# A nanobody against carbon monoxide dehydrogenase subunit G

The nanobody covered a surface of Pseudonocardiaceae carbon monoxide dehydrogenase subunit G where loops meet strands and a helix, mixing nonpolar and charged side chains. All structures here were computed, and every statement about binding is a prediction from a modelled interface, not a measurement.

Target sequence: MITLTGRFDTPADAAALLALHGGPEALAAVPTLRGVRRDASGGIRAAFSPRGTFVPMPFALTVSVERASATGAQLAVRATRGQTAVDVQLRLGFEPSTSGTTVSWAADVSVRGTGATVGQRVVRDLVYAAIDEILRDTAAVA

Starting nanobody: QVQLQESGGGLVQAGGSLRLSCAASGNTSGIGDMGWYRQAPGKEREFVAAISWDGLTAYADSVKGRFTISRDNAKNTVYLQMNSLKPEDTAVYYCASGYRRYWGQGTQVTVSS

Structure prediction before any mutation:
């Protein structure tokens, strides 16, 4: 298991960020996501193609919101492709700033499948970049 | 901060085979998908083949069934086995990283009729 953290600023306020939970259709504007829809349990499903992908097989994403409030969120994310499965327990914090919101995030990540052929440092950097990109892009559509 | 070094190019007769290698060095953390492009004289650089960090592959239609991409992640090296070569395969072949876009300097492949 890998633990990752990051942070970034967005002009969106916490209410706009939370509105994406209730109405995920805005996520269709995120360039790395396709087929965004709500499932029967209230979670979100999408196809995710990280930037710089050569291989035309996206990850299937499932996102379950475990907690959400004006101060943060806790999400369970699963991404699968071929035999690869990536599970992310994602914790978000929202702090007001002079120009919007500072988003902090912490992620516990498990990778299974053909991961034995991939070094942990490569996995860490790829997963960090994917989380950072999708969160920044998601905040930008809020 | 990453260098990609291609090798294995050369002159071969049509129907022959070559194996290209691309070794990555430097700060190789964050190199995920790797692939090959090629550029023939007077043409734009075109996609040939790629391999993802988790072992999935993709090929241009023009090379499917003839070329095979593989990787050795312990060596940070990607290979392109090129069989049944045609004069149309003549080009400079470039190795590329997918996530952080780095390019090698290229290796010439010339297929004589």
């Amino acid at each position: 298991m890998i633990t990752l953290t990051g942070r970034f600023d967005t002009p969106a306020d916490a209410a706009a960020l939370l509105a994406l939970h209730g109405g995920p259709e805005a996520l269709a504007a995120v360039p790395t996501l396709r087929g965004v829809r709500r499932d029967a349990s209230g979670g979100i499903r999408a196809a995710f193609s990280p930037r710089g992908t050569f291989v035309p097989m996206p990850f299937a994403l499932t996102v379950s919101v475990e907690r959400a409030s004006a101060t943060g969120a806790q999400l369970a994310v699963r991404a699968t492709r071929g035999q690869t499965a990536v599970d992310v327990q994602l914790r978000l914090g929202f702090e007001p700033s002079t120009s919007g919101t500072t988003v902090s995030w912490a992620a516990d990540v498990s990778v299974r499948g053909t991961g034995a052929t991939v070094g942990q440092r490569v996995v860490r950097d790829l997963v960090y970049a994917a989380i950072d990109e999708i969160l920044r892009d998601t905040a930008a559509v809020a | 901060q990453v260098q990609l070094q291609e090798s294995g190019g050369g002159l071969v007769q049509a129907g022959g085979s070559l194996r290209l290698s691309c070794a990555a060095s430097g700060n190789t953390s964050g190199i995920g998908d790797m692939g090959w492009y090629r550029q023939a004289p007077g043409k734009e650089r075109e996609f040939v083949a790629a391999i993802s960090w988790d072992g999935l592959t993709a090929y241009a239609d023009s090379v499917k069934g003839r070329f095979t991409i593989s990787r050795d992640n312990a060596k940070n090296t990607v290979y392109l086995q090129m069989n049944s070569l045609k004069p149309e395969d003549t080009a400079v072949y470039y190795c590329a990283s997918g996530y952080r876009r780095y390019w090698g300097q290229g290796t010439q492949v010339t297929v004589s009729s």

Numbering is sequential along each chain and follows no antibody scheme. In the starting model, the binder's CDR1 reached target Asp125 and Phe54, and its framework Tyr37 also lay against Phe54. CDR2 spanned target Val55, Arg81, Val118 and their neighbours, while CDR3 met Phe54 and the helix around Leu126.

## 1. Ser97 to Thr and Tyr99 to Arg

The mutant combining Ser97 to Thr and Tyr99 to Arg was predicted to outperform the starting nanobody. In CDR3, Tyr99 had rested against target Leu126 and Ala129, whereas the long, positive arginine formed a salt bridge with Glu133 further along that helix. Binder residue 97 only grazed target Phe54, before and after. The salt bridge may explain the gain, but neither change was tested alone. Both entered the working design.

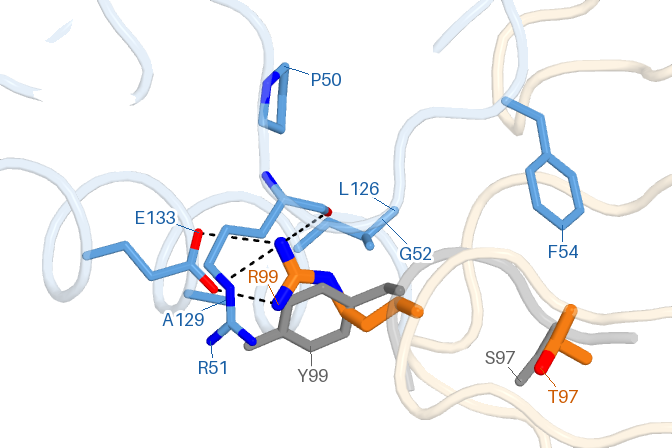
Tyr99 to Arg and Ser97 to Thr near target Phe54, Leu126, Ala129 and Glu133, with old side chains gray, new ones orange and target residues blue. Only one of the repeated predictions is pictured each time, with dashes for its possible hydrogen bonds; some don't hold up in repeat predictions, and the text doesn't count them.

## 2. Trp53 to Asp and Gly98 to Ala

Changing Trp53 to Asp and Gly98 to Ala badly hurt predicted binding. Trp53 in CDR2 had covered target Gly115, Val118 and Leu126, while Gly98 in CDR3 only brushed target Gly52 and Phe54. The mutant could not be placed reliably, so its contacts were unknown. A small, charged aspartate probably suited that nonpolar patch poorly. Neither change was kept.

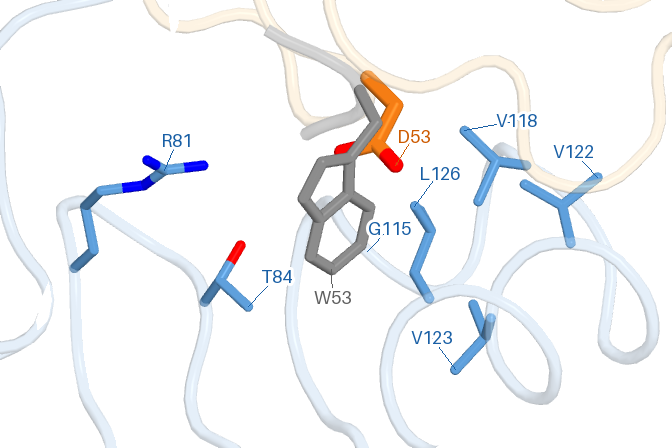
Trp53 to Asp, overlaid on the working design's pose near target Gly115, Val118 and Leu126.

## 3. Gly30 to Lys and Ser52 to Trp

The prediction for Gly30 to Lys with Ser52 to Trp was a large loss in affinity. Gly30 in CDR1 had made glancing contact with target Asp125 and Leu126, and Ser52 in CDR2 had sat against target Val55. No dependable pose emerged. Either new side chain might have fitted poorly, but the old contacts did not reveal which, and both were dropped.

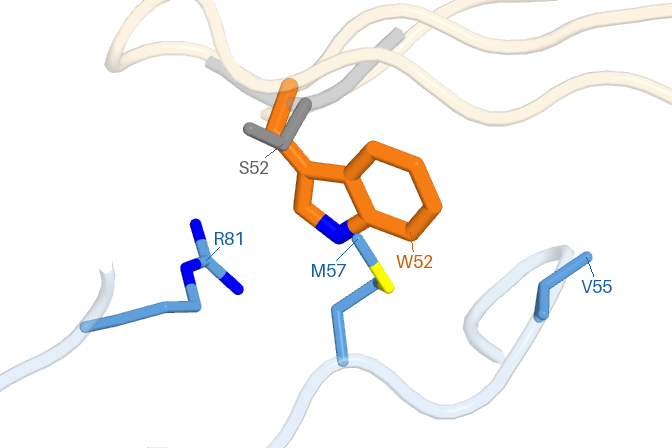
Ser52 to Trp beside target Val55, Met57 and Arg81.

## 4. Asp33 to Gln and Arg99 to Tyr

After Asp33 to Gln and Arg99 to Tyr, predicted affinity was about the same as the working design's. In CDR1, Gln33 preserved aspartate's hydrogen bonds to the backbone of target Phe54 and Val55, stayed against Phe54 and also reached Thr53. The restored Tyr99 gave up the salt bridge to target Glu133, but leaned on Leu126 and made a backbone-to-backbone hydrogen bond with Gly52.

Elsewhere, binder Phe47 gained contact with target Val55, while binder Ser52 and Leu56 parted from Val55 and Met57 respectively. Gains and losses may have cancelled out. The working design retained Asp33 and Arg99.

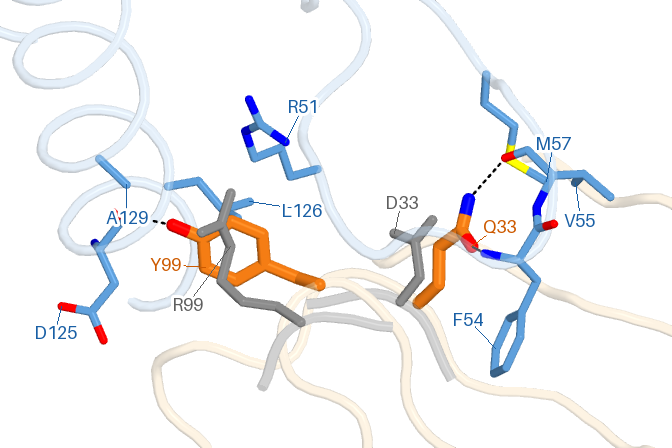
Asp33 to Gln and Arg99 to Tyr near target Phe54, Val55 and Leu126.

## 5. Trp53 to Asp and Thr97 to Ser

Trp53 to Asp with Thr97 to Ser made predicted binding much weaker. The mutant lacked the ring that had covered target Val118 and Leu126, and it had no convincing pose. Thr97 had only skimmed target Phe54, and serine had occupied that position at the start, so suspicion fell on the change shared with mutant 2. Both changes were discarded.

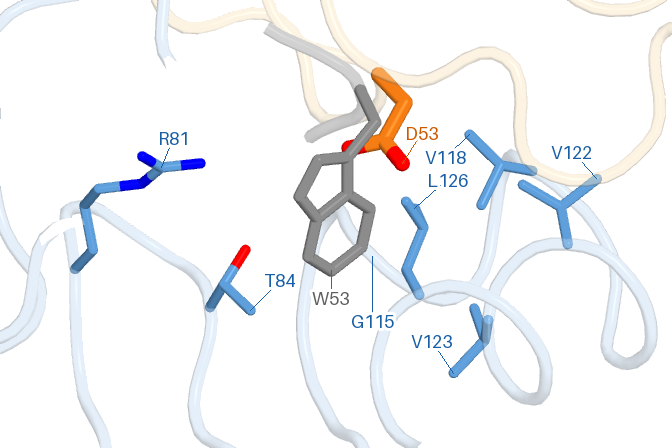
Trp53 to Asp, superimposed on the working design's pose beside target Val118, Val123 and Leu126.

## 6. Ser29 to Pro and Asp54 to Asn

Ser29 to Pro and Asp54 to Asn left the nanobody a far weaker predicted binder. Ser29 in CDR1 had hydrogen-bonded to target Asp125. Asp54 in CDR2 had formed a salt bridge with target Arg81 and a hydrogen bond with Thr84. Proline lacks serine's hydroxyl and constrains the backbone, while asparagine keeps aspartate's shape without its charge. Either could have mattered, and there was no trustworthy pose to inspect. The working design stood.

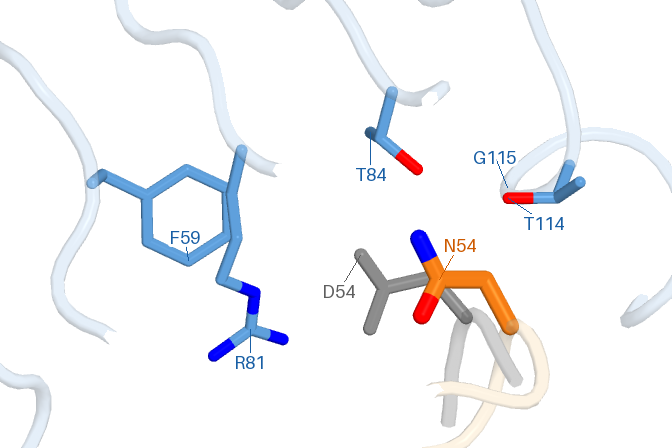
Asp54 to Asn, placed on the working design's pose near target Arg81 and Thr84.

## 7. Gly32 to Tyr and Asp54 to Tyr

The mutant carrying Gly32 to Tyr and Asp54 to Tyr was predicted to fall far short of the working design. Gly32 in CDR1 had scarcely reached target Leu126. Tyrosine added considerable bulk there, and at position 54 it removed the negative charge facing target Arg81. Crowding or the lost salt bridge could have been responsible, but the mutant's placement was too uncertain to tell. It was set aside.

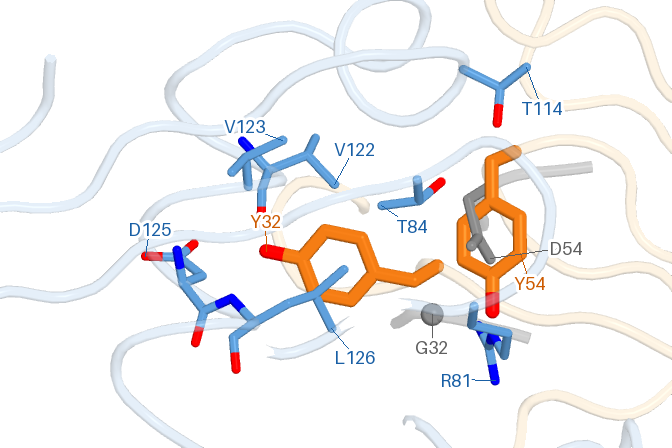
Asp54 to Tyr and Gly32 to Tyr, overlaid on the working design's pose near target Arg81, Thr84 and Leu126.

## 8. Asp54 to Arg and Arg99 to Asn

Changing Asp54 to Arg and Arg99 to Asn severely hurt modelled binding. The old residues had formed salt bridges with target Arg81 and Glu133 respectively. Arg54 would bring like charges together, and the short, neutral Asn99 could not form a salt bridge. With no reliable pose, this explanation remained an inference. Neither change was carried forward.

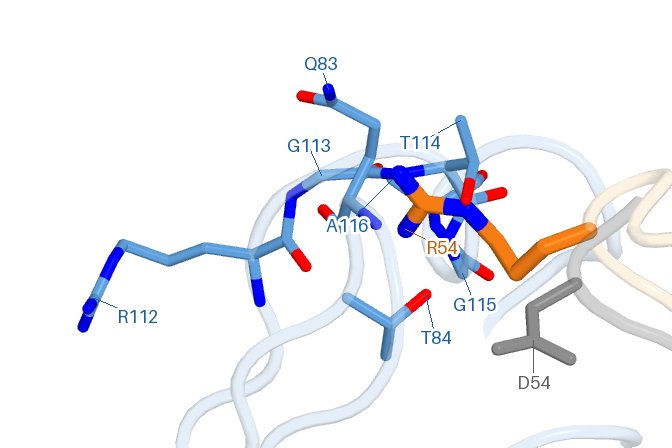
Asp54 to Arg, set on the working design's pose near target Thr84, Thr114 and Gly115.

## 9. Trp53 to Asp

For Trp53 to Asp alone, the prediction was a large loss in affinity. Again the nanobody found no well-defined position. This change was therefore enough to cause the loss without its partners from mutants 2 and 5. Aspartate is costly to remove from water, and it presumably could not replace a broad ring against target Gly115, Val118 and Leu126. Trp53 stayed.

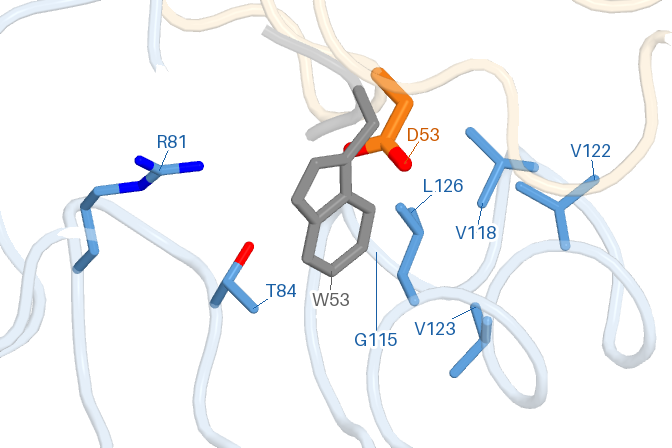
Trp53 to Asp, laid over the working design's pose among target Gly115, Val118, Val123 and Leu126.

## 10. Gly30 to Leu

After Gly30 to Leu, computed affinity was essentially unchanged. Glycine had lightly touched target Asp125 and Leu126, and leucine made no consistent target contact. This CDR1 position appeared to lie at the rim, where leucine had room but nothing to grip. The working design kept glycine.

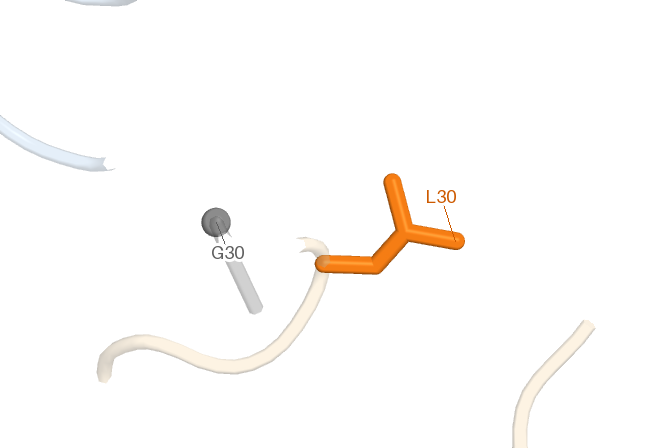
Gly30 to Leu, with the earlier binder overlaid on the mutant's pose and no target residue near enough to draw.

## 11. Trp53 to Gly

Trp53 to Gly made predicted binding far weaker. Glycine removed the side chain that had met target Gly115, Val118 and Leu126, and no credible pose remained. Because no charge was introduced, the loss of the ring was the simplest explanation covering both glycine and aspartate, though glycine may also have loosened CDR2. The change was rejected.

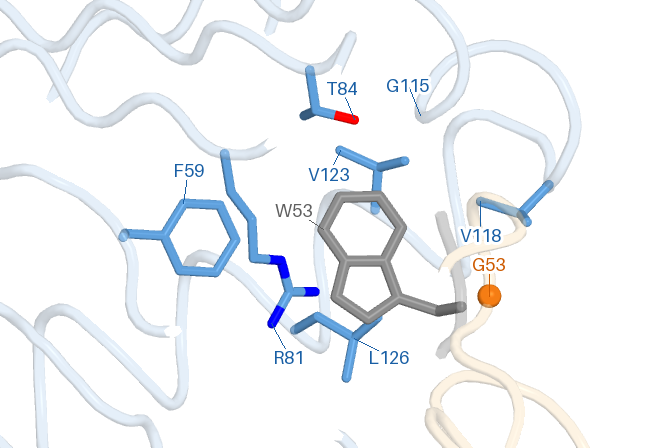
Trp53 to Gly, superimposed on the working design's pose near target Gly115, Val118 and Leu126.

## 12. Ser29 to Met and Ser52 to Asp

Ser29 to Met and Ser52 to Asp left a much weaker predicted binder. Methionine could not reproduce the serine hydroxyl's hydrogen bonding near target Asp125, and aspartate would put a charge beside the target's nonpolar Val55. Both explanations were plausible, but the pose was unresolved and the effects could not be separated. Both serines remained.

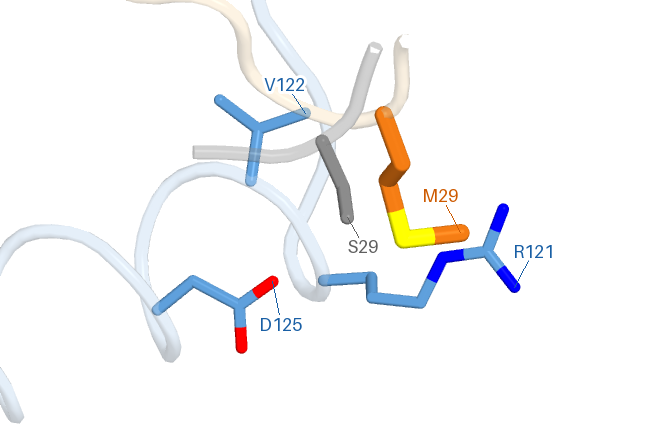
Ser29 to Met, placed on the working design's pose beside target Arg121, Val122 and Asp125.

## 13. Ser52 to Pro

Ser52 to Pro was predicted to underperform the working design by a wide margin. Serine had rested on target Val55, whereas the proline mutant could not be positioned with confidence. Proline restricts the backbone and lacks an amide hydrogen, so it may have distorted the loop presenting binder Trp53 and Asp54. It was not kept.

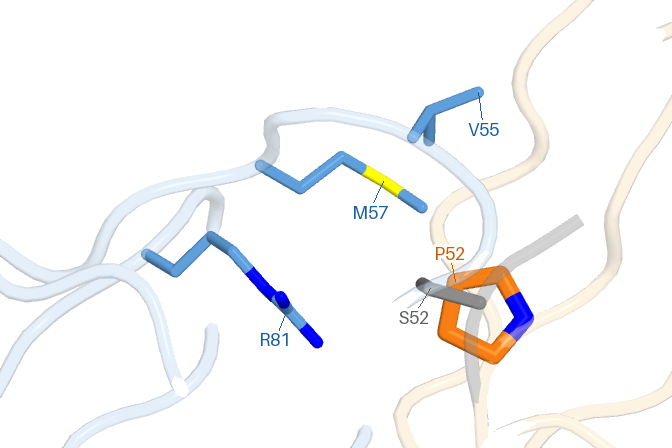
Ser52 to Pro near target Val55, Met57 and Arg81.

## 14. Ser52 to Tyr

Changing Ser52 to Tyr greatly helped predicted binding. Where serine had simply touched target Val55, tyrosine hydrogen-bonded to that residue's backbone and lay against Met57. The binder's framework Phe47 also settled onto target Phe54 and Val55, and binder Trp53 reached target Val123. In exchange, binder Asp33 lost its hydrogen bonds to the backbone of target Phe54 and Val55, and binder Arg101 lost contact with Phe54.

Tyrosine probably suited this loop because it offers both a ring for nonpolar contact and a hydroxyl for exposed backbone. Position 52 could evidently hold an aromatic residue, so the loss in mutant 3 may have reflected tryptophan's different shape and chemistry, or the accompanying Lys30. Tyr52 joined the working design.

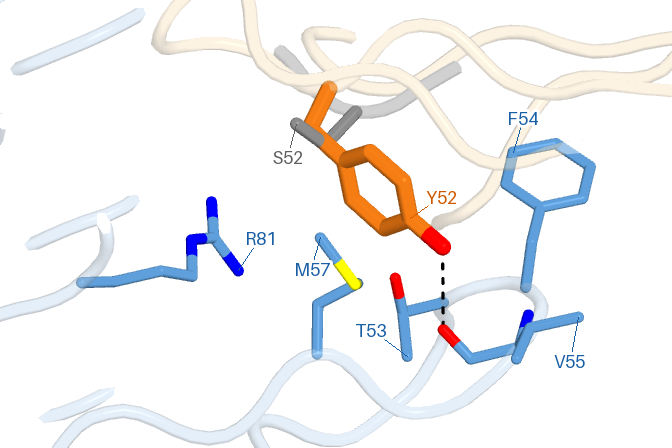
Ser52 to Tyr beside target Phe54, Val55 and Met57.

## 15. Gly32 to Asp and Leu56 to Ile

The prediction for Gly32 to Asp with Leu56 to Ile was a gain in affinity. Gly32 had only grazed target Val118, Val122 and Leu126, whereas Asp32 rested against Leu126. In CDR2, Ile56 kept leucine's contact with target Arg81 but released Met57, which binder Ala58 now met. Binder Arg99 lost a contact with target Gly52. A closer overall fit may explain the gain, though neither change could be credited alone. Both were kept.

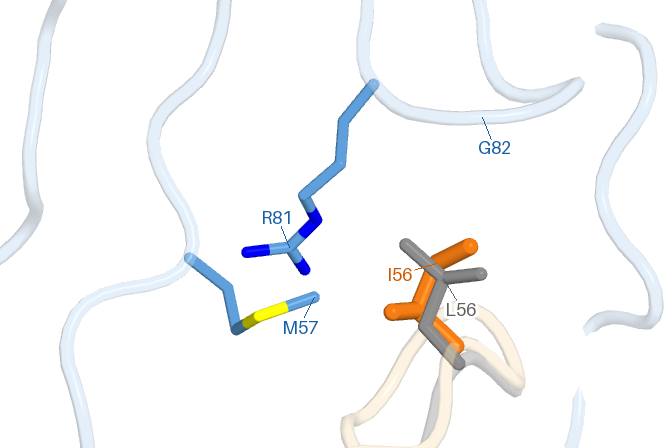
Leu56 to Ile near target Met57, Arg81 and Gly82.

## The final design

Mutant 15 was the best overall, with a confidently modelled interface and far better predicted binding than the start. It carried Gly32 to Asp, Ser52 to Tyr, Leu56 to Ile, Ser97 to Thr and Tyr99 to Arg.

Final sequence: QVQLQESGGGLVQAGGSLRLSCAASGNTSGIDDMGWYRQAPGKEREFVAAIYWDGITAYADSVKGRFTISRDNAKNTVYLQMNSLKPEDTAVYYCATGRRRYWGQGTQVTVSS

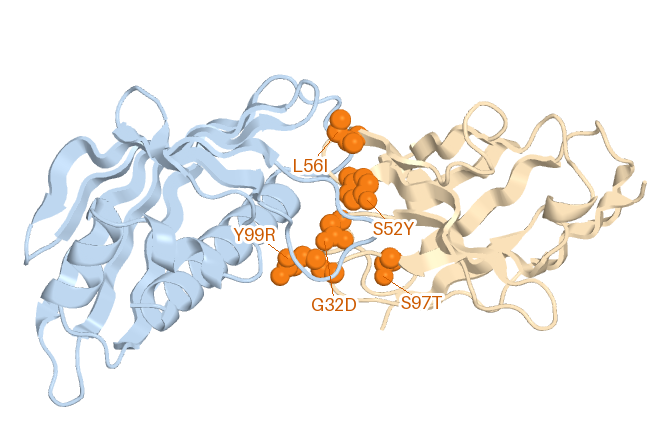
The final complex, with the target pale blue, the binder pale orange and side chains that differ from the start as orange spheres.

## What this target wants from a binder

The predictions favored an interface centred on the binder's CDR2. That meant tyrosine at 52 for target Met57 and the Val55 backbone, and tryptophan at 53 for the nonpolar patch of target Val111, Val118, Val123 and Leu126. They also favored aspartate at 54, facing target Arg81 and Thr84, although that position was never changed alone.

Around this core, binder Asp33, Tyr37, Phe47, Ala50, Ala96 and Arg101 enclosed target Phe54 in the final model. Binder Asp32 with Ile56, and Thr97 with Arg99, were favored as pairs. Arg99 complemented target Glu133, but tyrosine did about as well alongside Gln33.

The predictions argued most clearly against aspartate or glycine at binder position 53 and proline at 52. Every pair that replaced binder Asp54 or Ser29 also fared poorly, as did Lys30 with Trp52, while leucine at 30 added nothing.